The target was the glycosyl transferase family 28 C-terminal domain-containing protein from Lactobacillaceae.

Target sequence: MIFVTVGTHEQPFDRLLREVDKLIEKKVITEKVIMQTGFSKYTPKNAEWKSFLSYDQMDQMIVSSHIVISHGGPASFLNVMSQGKTPIVVPRLSEFHEHVNDHQLIFVQQLIDRGYDIKLVNPIDNLGDTIKQYDKHAESYKSHNSQFMDSFENVVHDLF

Starting minibinder sequence: MDELYAIMIDILDLFVEGKLDSKKFKKIRKKIEEKIKNDPPGDRRFVMDFLDKFEEKVEKMENQ

Predicted structure:
Amino acid sequence: MIFVTVGTHEQPFDRLLREVDKLIEKKVITEKVIMQTGFSKYTPKNAEWKSFLSYDQMDQMIVSSHIVISHGGPASFLNVMSQGKTPIVVPRLSEFHEHVNDHQLIFVQQLIDRGYDIKLVNPIDNLGDTIKQYDKHAESYKSHNSQFMDSFENVVHDLF
Amino acid sequence: MDELYAIMIDILDLFVEGKLDSKKFKKIRKKIEEKIKNDPPGDRRFVMDFLDKFEEKVEKMENQ
Repeated sequence: MIFVTVGTHEQPFDRLLREVDKLIEKKVITEKVIMQTGFSKYTPKNAEWKSFLSYDQMDQMIVSSHIVISHGGPASFLNVMSQGKTPIVVPRLSEFHEHVNDHQLIFVQQLIDRGYDIKLVNPIDNLGDTIKQYDKHAESYKSHNSQFMDSFENVVHDLF
Repeated sequence: MDELYAIMIDILDLFVEGKLDSKKFKKIRKKIEEKIKNDPPGDRRFVMDFLDKFEEKVEKMENQ
């Protein structure tokens, strides 16, 4: 299952929802997709969706999904990493009026430069190829995220 | 913002190394809040959203 989350920021993130819908229609994505759509105005045609989920529902979606596609809000994609998974991150961009600045893009890139295992997607046209290569990547990098998850569980078991 | 990103990553590194507790986080948070108090609202919002979410996680740890 693939879970898509756009977060709760008030500006729409229709661009991500449309791209995922297109990939389902073109059969690039053939497994079940669930989308958390937030304040976005686009209604998915090819996937189940809900605007908002509780924290427990978000965690259940992440646990149940082998691929999580997240917006670039740090709390969101770090939660995916805490479950031992490599997030696919599509940052909100100011040029598309999805955020007032480009901090999501810049921060994710700096985390990757520091050695955190994150699949940044920009431009969004790369999303399909990133999904197709995901299982090969996850096998190659699982040991680095396992170190993050072990430390997260040892220190953060009580934080969640 | 480059300096602020580095500080946020240092928080994550401390967390991953098991060296972050509520006392350390609150000290770091106070320093960050003072540093950004006159920054543009959008920049402050990005940093504060991160700090607020991370504080919720750290406080849950202490309620064990």

All structures and binding outcomes described here were computed, and none was tested by experiment.

Step 1 introduced p.Gln64Arg at the binder's C-terminus, where glutamine had no persistent contact with the target. Predicted affinity was essentially unchanged, and the starting design remained the parent sequence, the best so far and the basis for the next mutation. Arginine likewise found no stable partner.

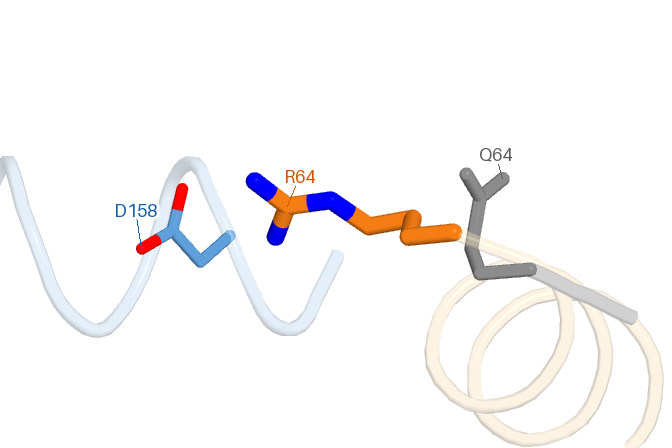
The p.Gln64Arg site, with the old side chain in gray, the new one in orange and target Asp158 in blue. In every panel, a dashed line is a polar contact in that particular model; some don't hold up in repeat predictions, and the text doesn't count them.

Step 2 tested p.Asp13Ala/p.Phe50Arg. Binder Asp13, in helix 1, formed a salt bridge with target Arg114 and a hydrogen bond to Tyr116, while binder Phe50, in helix 3, grazed target Pro74, Leu78 and Phe107. The variant was predicted to bind far more weakly and was discarded. It could not be placed reliably on the target. Removing the carboxylate or putting a charge against a nonpolar patch could each have been responsible.

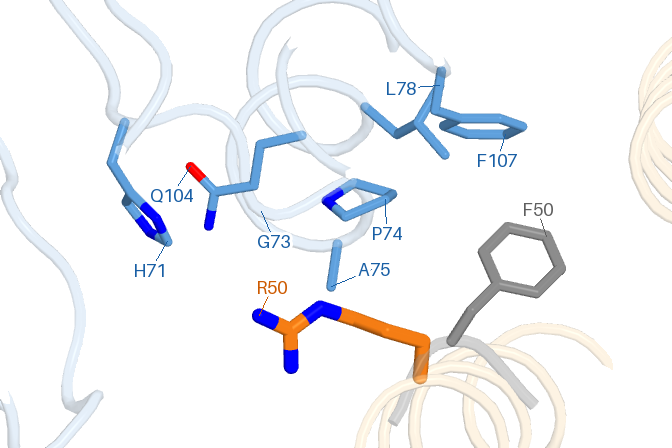
The p.Phe50Arg site, superposed on the parent pose, with target Pro74, Leu78 and Phe107.

In step 3, p.Phe15Tyr/p.Lys57Gln changed a helix 1 phenylalanine lying against target Leu159 and a helix 3 lysine lying against target Leu159 and Phe160. Predicted binding held level, and the parent sequence was kept. The binder shifted, leaving its Tyr15 without a lasting contact and its Gln57 just within reach of target Asn79.

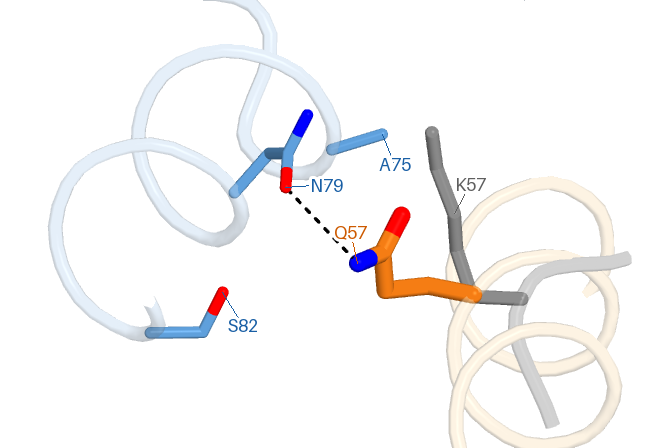
The p.Lys57Gln site with target Ala75, Asn79 and Ser82, the old binder superposed on the new pose.

Step 4, p.Tyr5Ile, replaced a helix 1 tyrosine that hydrogen-bonded to target His103 and nestled against His103, Ile106, Phe107 and Gln110. Predicted affinity fell sharply, and the mutation was dropped. No reliable binding mode emerged. The short, branched isoleucine probably could not span this surface, and it had no hydroxyl to offer the histidine.

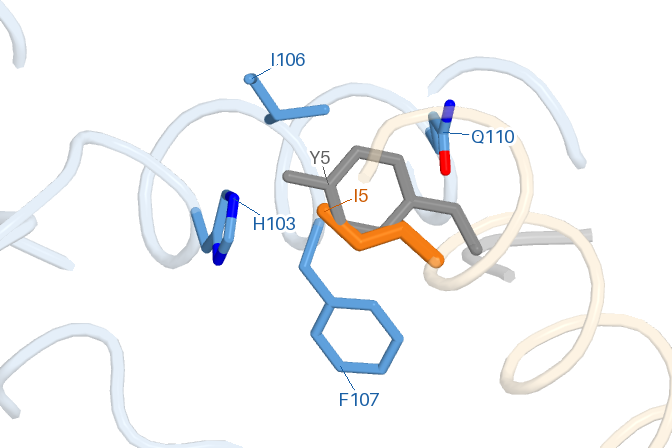
The p.Tyr5Ile site with target His103, Ile106, Phe107 and Gln110.

Step 5 made p.Lys53Gly in helix 3, where lysine hydrogen-bonded to target Tyr55 and rested on Ala75. The mutation was predicted to stabilize the complex greatly and entered the parent sequence. Glycine only brushed target Ala75, but the binder moved. Its Lys57 gained a hydrogen bond to target Asn79 and its Lys60 a salt bridge with target Asp59, while its Phe15 and Lys57 left the target's C-terminal residues. Glycine usually weakens helices, so the benefit plausibly came from removing a side chain that had kept helix 3 from settling.

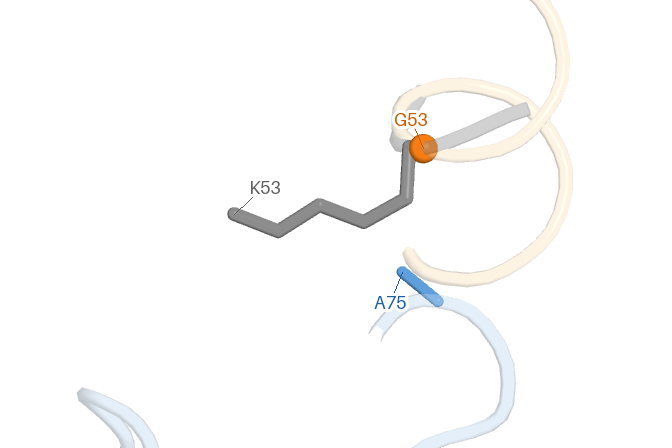
The p.Lys53Gly site with target Ala75, the old binder superposed on the new pose.

Step 6, p.Asp13Met/p.Glu56Ala, altered the aspartate linking target Arg114 and Tyr116 and a helix 3 glutamate resting on target Tyr55. The pair was predicted to impair binding and was not retained. In a shifted pose, binder Met13 touched target Tyr116 without either polar bond, and binder Ala56 still met target Tyr55. Binder Phe50 lost target Leu78 and Phe107. The missing polar bonds were a likely cause, although neither mutation was tested alone.

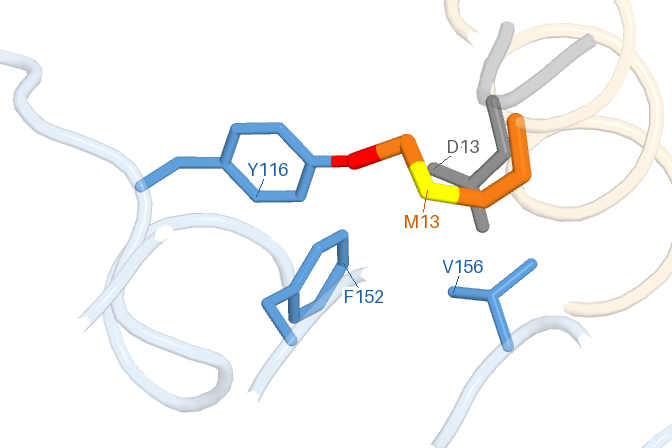
The p.Asp13Met site with target Tyr116, Phe152 and Val156, the old binder superposed on the new pose.

In step 7, p.Arg45Glu reversed the charge of a helix 3 residue that lay against target His9 and formed a salt bridge with Glu10. Predicted affinity rose, and the variant became the parent sequence. The glutamate hydrogen-bonded to target His9. This bond may have suited the loop better than the salt bridge did, since ion pairs exposed to water often contribute little.

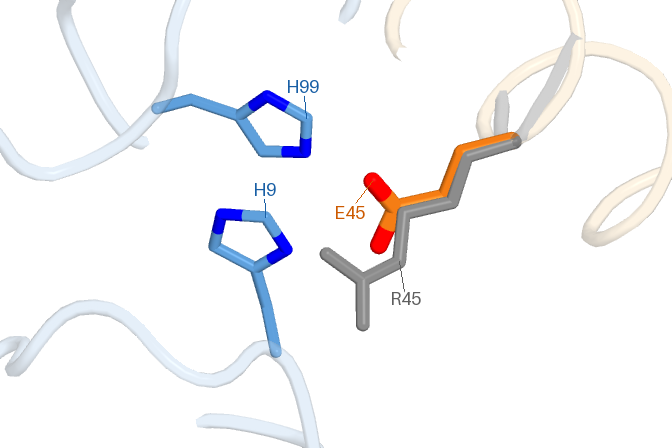
The p.Arg45Glu site with target His9 and His99, the old binder superposed on the new pose.

Step 8 tested p.Leu12His in helix 1, where leucine sat among target Leu78, Leu111 and Phe148. Much weaker binding was predicted, so leucine stayed. Histidine contacted target Leu78 and Ser82 in a displaced pose, and binder Asp13 lost its salt bridge with target Arg114. A polar ring was probably ill suited to this hydrophobic patch, and new contacts elsewhere along the helix did not compensate.

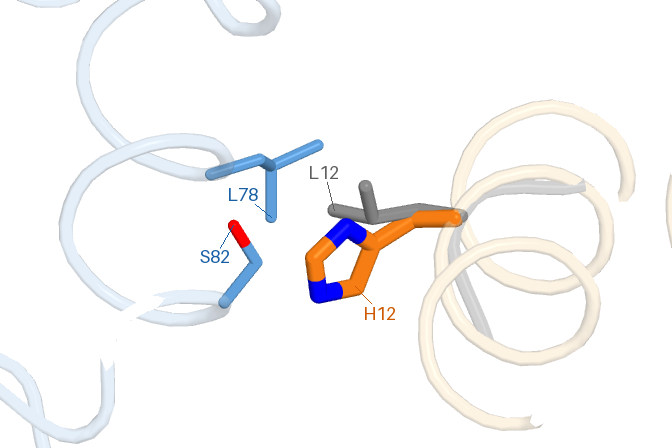
The p.Leu12His site with target Leu78 and Ser82, the old binder superposed on the new pose.

Step 9, p.Met8Gln, changed a helix 1 methionine that leaned on target Phe107. The mutation was predicted to destabilize the complex severely and was set aside. Glutamine touched the same ring, so the contacts alone did not explain the result. Burying an amide without a hydrogen-bond partner was a possible cost.

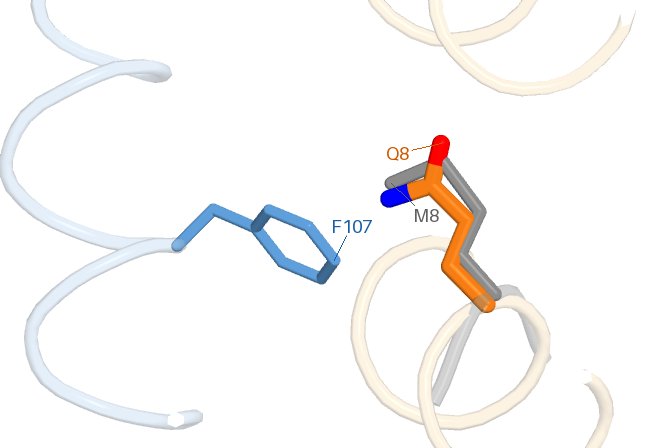
The p.Met8Gln site with target Phe107.

Step 10 applied p.Phe50Met to the binder ring that now sat against target Pro74, Leu78 and Phe107. Predicted affinity fell steeply, and phenylalanine was kept. Methionine reached the same residues, but the binder shifted and helix 1 lost contacts with target Phe148, Ser151 and Val155. The rigid ring may have fixed an orientation that a flexible chain could not maintain.

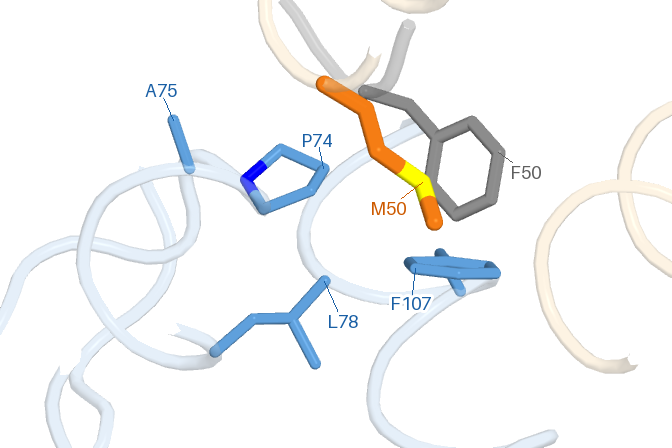
The p.Phe50Met site with target Pro74, Ala75, Leu78 and Phe107.

In step 11, p.Lys57Gln was made alone, at a lysine that by then rested on target Phe152. The variant was predicted to bind more tightly and was carried forward. Glutamine kept that contact and hydrogen-bonded to target Asn79 and Ser82, probably because an amide can both donate to and accept from such neutral polar groups. The same mutation had brought no gain in step 3, when the binder also carried Tyr15 and Lys53, suggesting that its value depended on context.

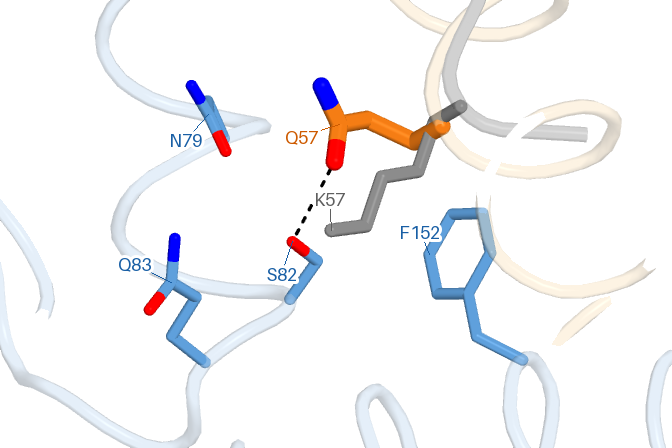
The p.Lys57Gln site with target Asn79, Ser82, Gln83 and Phe152.

Step 12 tested p.Phe15Trp/p.Met61Val. Binder Phe15 contacted target Ser151, Phe152 and Val155, with a backbone hydrogen bond to Ser151, and binder Met61, in helix 3, contacted target Phe152, Glu153 and Val156. Predicted affinity hardly moved, and neither mutation was adopted. Tryptophan kept the backbone bond and lay against target Phe148 and Phe152, whereas valine reached only Phe152. This region appeared tolerant of changes in size.

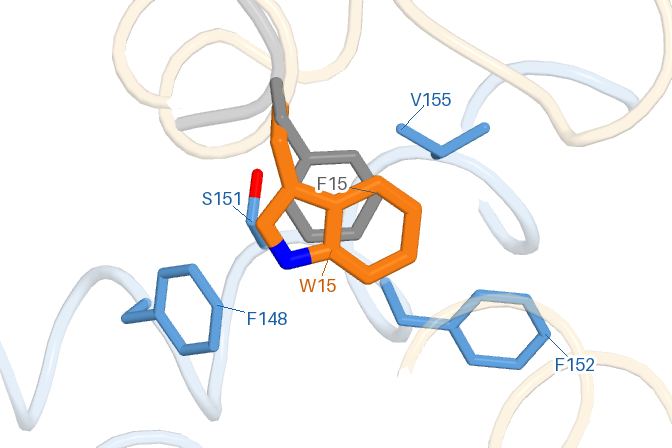
The p.Phe15Trp site with target Phe148, Ser151, Phe152 and Val155.

Step 13, p.Glu56Arg/p.Met61Arg, replaced the glutamate beside target Tyr55 and the methionine beside target Phe152, Glu153 and Val156. The complex was predicted to be about as stable as before, and the parent sequence stood. Binder Arg56 still lay on target Tyr55, while binder Arg61 had no consistent partner, implying that the methionine's contacts contributed little.

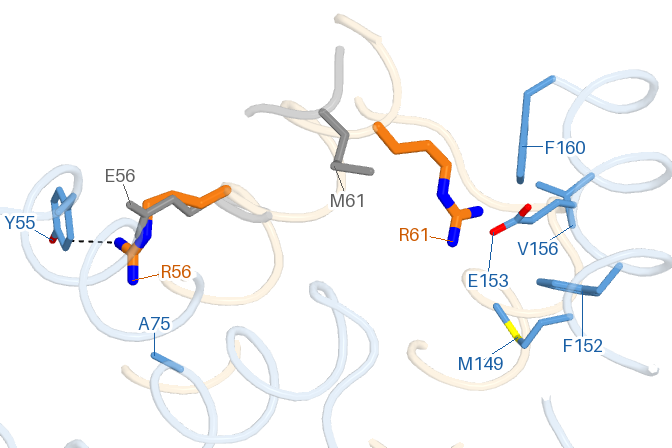
The p.Glu56Arg/p.Met61Arg sites with target Tyr55, Phe152, Glu153 and Val156.

Step 14 isolated p.Met61Arg, again removing the methionine that touched target Phe152, Glu153 and Val156. No appreciable change in binding was predicted, and the mutation was not kept. Arginine contacted only target Phe152. Together with step 13, this suggested that both arginine mutations were roughly neutral in this background.

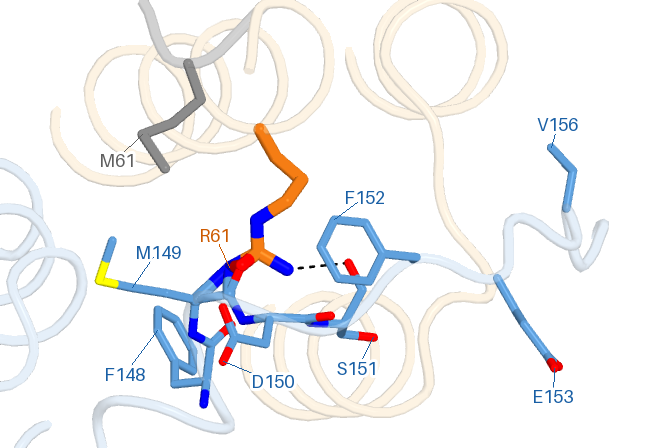
The p.Met61Arg site with target Met149, Phe152, Glu153 and Val156.

In step 15, p.Asp13Glu/p.Lys60Met altered the aspartate bonded to target Arg114 and Tyr116 and the helix 3 lysine paired with target Asp59. The combination was predicted to impair binding severely and was rejected. Binder Glu13 kept its salt bridge but lost the hydrogen bonds to target Tyr116, and binder Met60 made no lasting contact. The longer acid may have disturbed a precise geometry, but its effect could not be separated from the loss of the lysine's salt bridge.

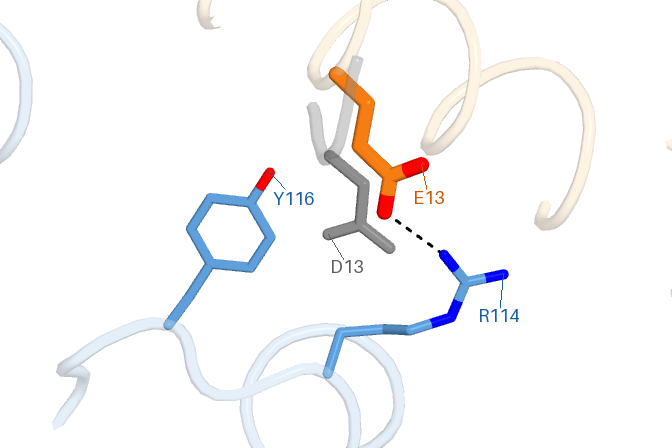
The p.Asp13Glu site with target Arg114 and Tyr116.

Step 16, p.Met1Leu/p.Tyr5Asp, changed the N-terminal methionine touching target His103 and the tyrosine covering target His103, Ile106, Phe107 and Gln110. The variant was predicted to bind more weakly and was discarded. Leucine did not hold the contact. Aspartate hydrogen-bonded to target His103 and Gln110 and still touched Phe107, but not Ile106. Those polar bonds may explain why the loss was milder than with isoleucine in step 4, though the share of each mutation was unresolved.

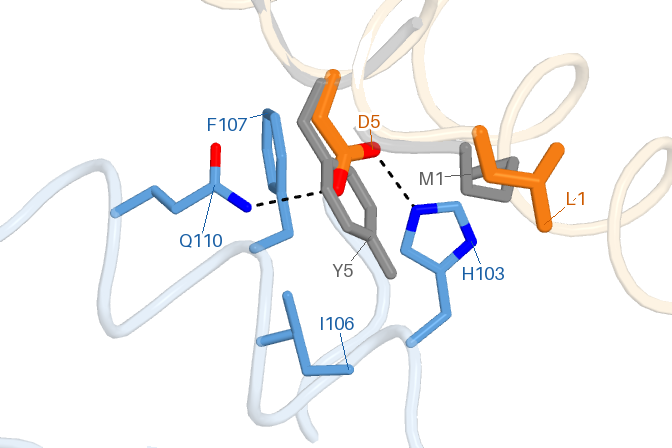
The p.Met1Leu/p.Tyr5Asp sites with target His103, Ile106, Phe107 and Gln110.

Step 17 made p.Phe54Met/p.Glu56Arg in helix 3, where phenylalanine contacted target Phe152 and glutamate contacted target Tyr55. The pair was predicted to improve binding, and both joined the parent sequence. Methionine only grazed target Leu78, and arginine stayed on target Tyr55. Binder Ile9 gained contact with target Leu111 and binder Asp49 with target Gly73, although binder Glu45 now lay near the like charge of target Glu10. The apparent neutrality of binder Arg56 earlier hinted that the slimmer methionine eased the fit, but that mutation was never tested alone.

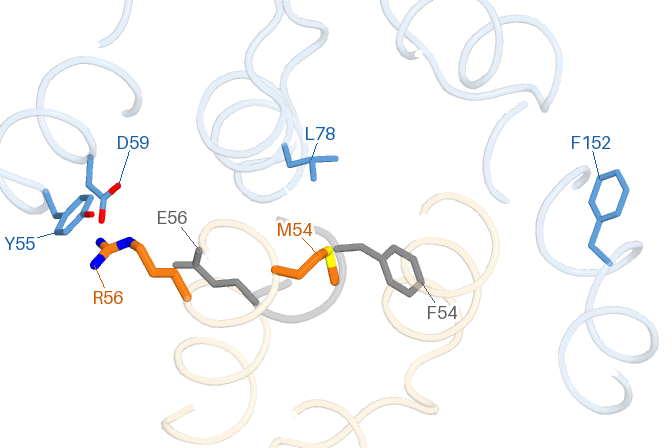
The p.Phe54Met/p.Glu56Arg sites with target Tyr55, Asp59, Leu78 and Phe152.

In step 18, p.Glu17Ala/p.Ile32Val shortened a helix 1 glutamate that skimmed target Met149 and Phe152 and a helix 2 isoleucine with no regular target contact. Predicted affinity was much the same, leaving the parent sequence in place. Neither new residue engaged the target, consistent with peripheral roles.

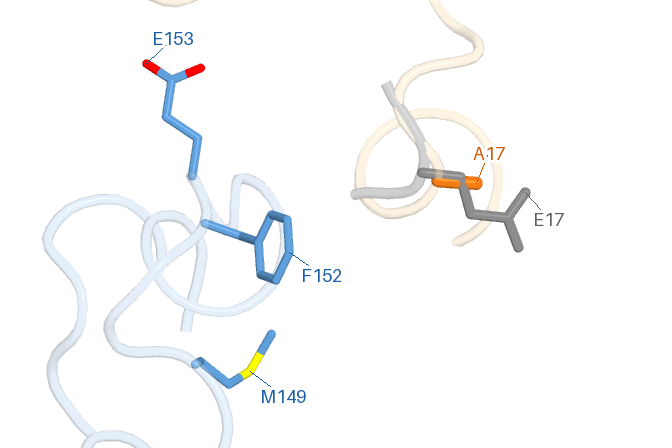
The p.Glu17Ala site with target Met149, Phe152 and Glu153.

Step 19, p.Gln57Asn, shortened the amide side chain that hydrogen-bonded to target Asn79 and Ser82. The variant was predicted to bind about equally well, and glutamine was retained. Asparagine only skimmed target Leu78, Asn79 and Ser82. The hydrogen bonds thus seemed dispensable here, and the gain in step 11 may have owed something to removing the lysine.

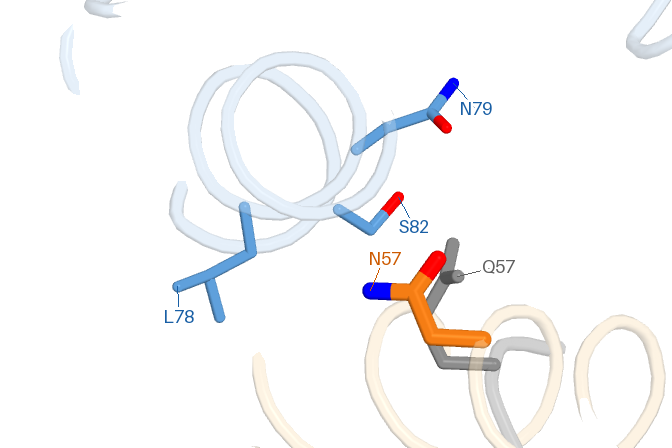
The p.Gln57Asn site with target Leu78, Asn79 and Ser82.

The best design overall was that of step 17, carrying p.Arg45Glu/p.Lys53Gly/p.Phe54Met/p.Glu56Arg/p.Lys57Gln. It was predicted to bind far more tightly than the starting design, and its interface was modelled with confidence.

Final minibinder sequence: MDELYAIMIDILDLFVEGKLDSKKFKKIRKKIEEKIKNDPPGDREFVMDFLDGMERQVEKMENQ

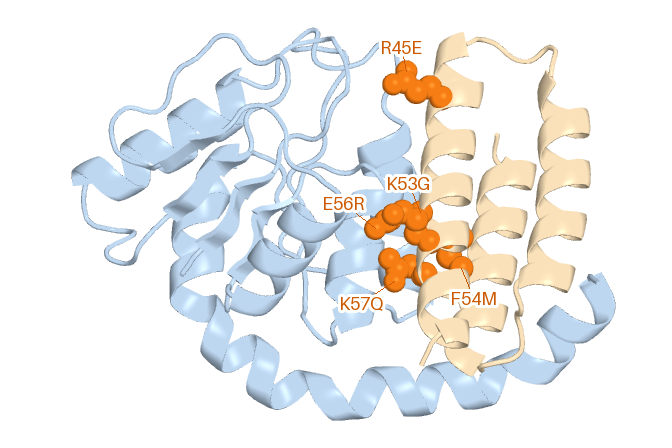
The final complex, with the target in pale blue, the binder in pale orange and side chains that differ from the start as orange spheres.

Overall, the predictions favored a binder whose helices 1 and 3 covered the target's nonpolar surface around Pro74, Leu78, Phe107 and Leu111. On the binder, this called for tyrosine at position 5, hydrophobic methionine and leucine at 8 and 12, and phenylalanine at 50, with the unvaried Ile9 and Phe46 completing the patch. Beside it, aspartate at binder position 13 engaged target Arg114 and Tyr116. Every variant replacing it was predicted to bind more weakly, although each carried a second mutation.

Along binder helix 3, the predictions preferred glycine to lysine at 53, facing target Ala75, glutamate to arginine at 45, facing target His9, and a neutral amide at 57, facing target Asn79 and Ser82. Binder Met54 and Arg56 were favored as a pair, and the salt bridge from binder Lys60 to target Asp59 seemed prudent to keep. Binder positions 15, 17, 32, 61 and 64 tolerated the changes tried. The predictions argued against placing polar or charged groups in the hydrophobic patch, giving up the aromatic rings at 5 and 50, or altering the length or charge of residue 13.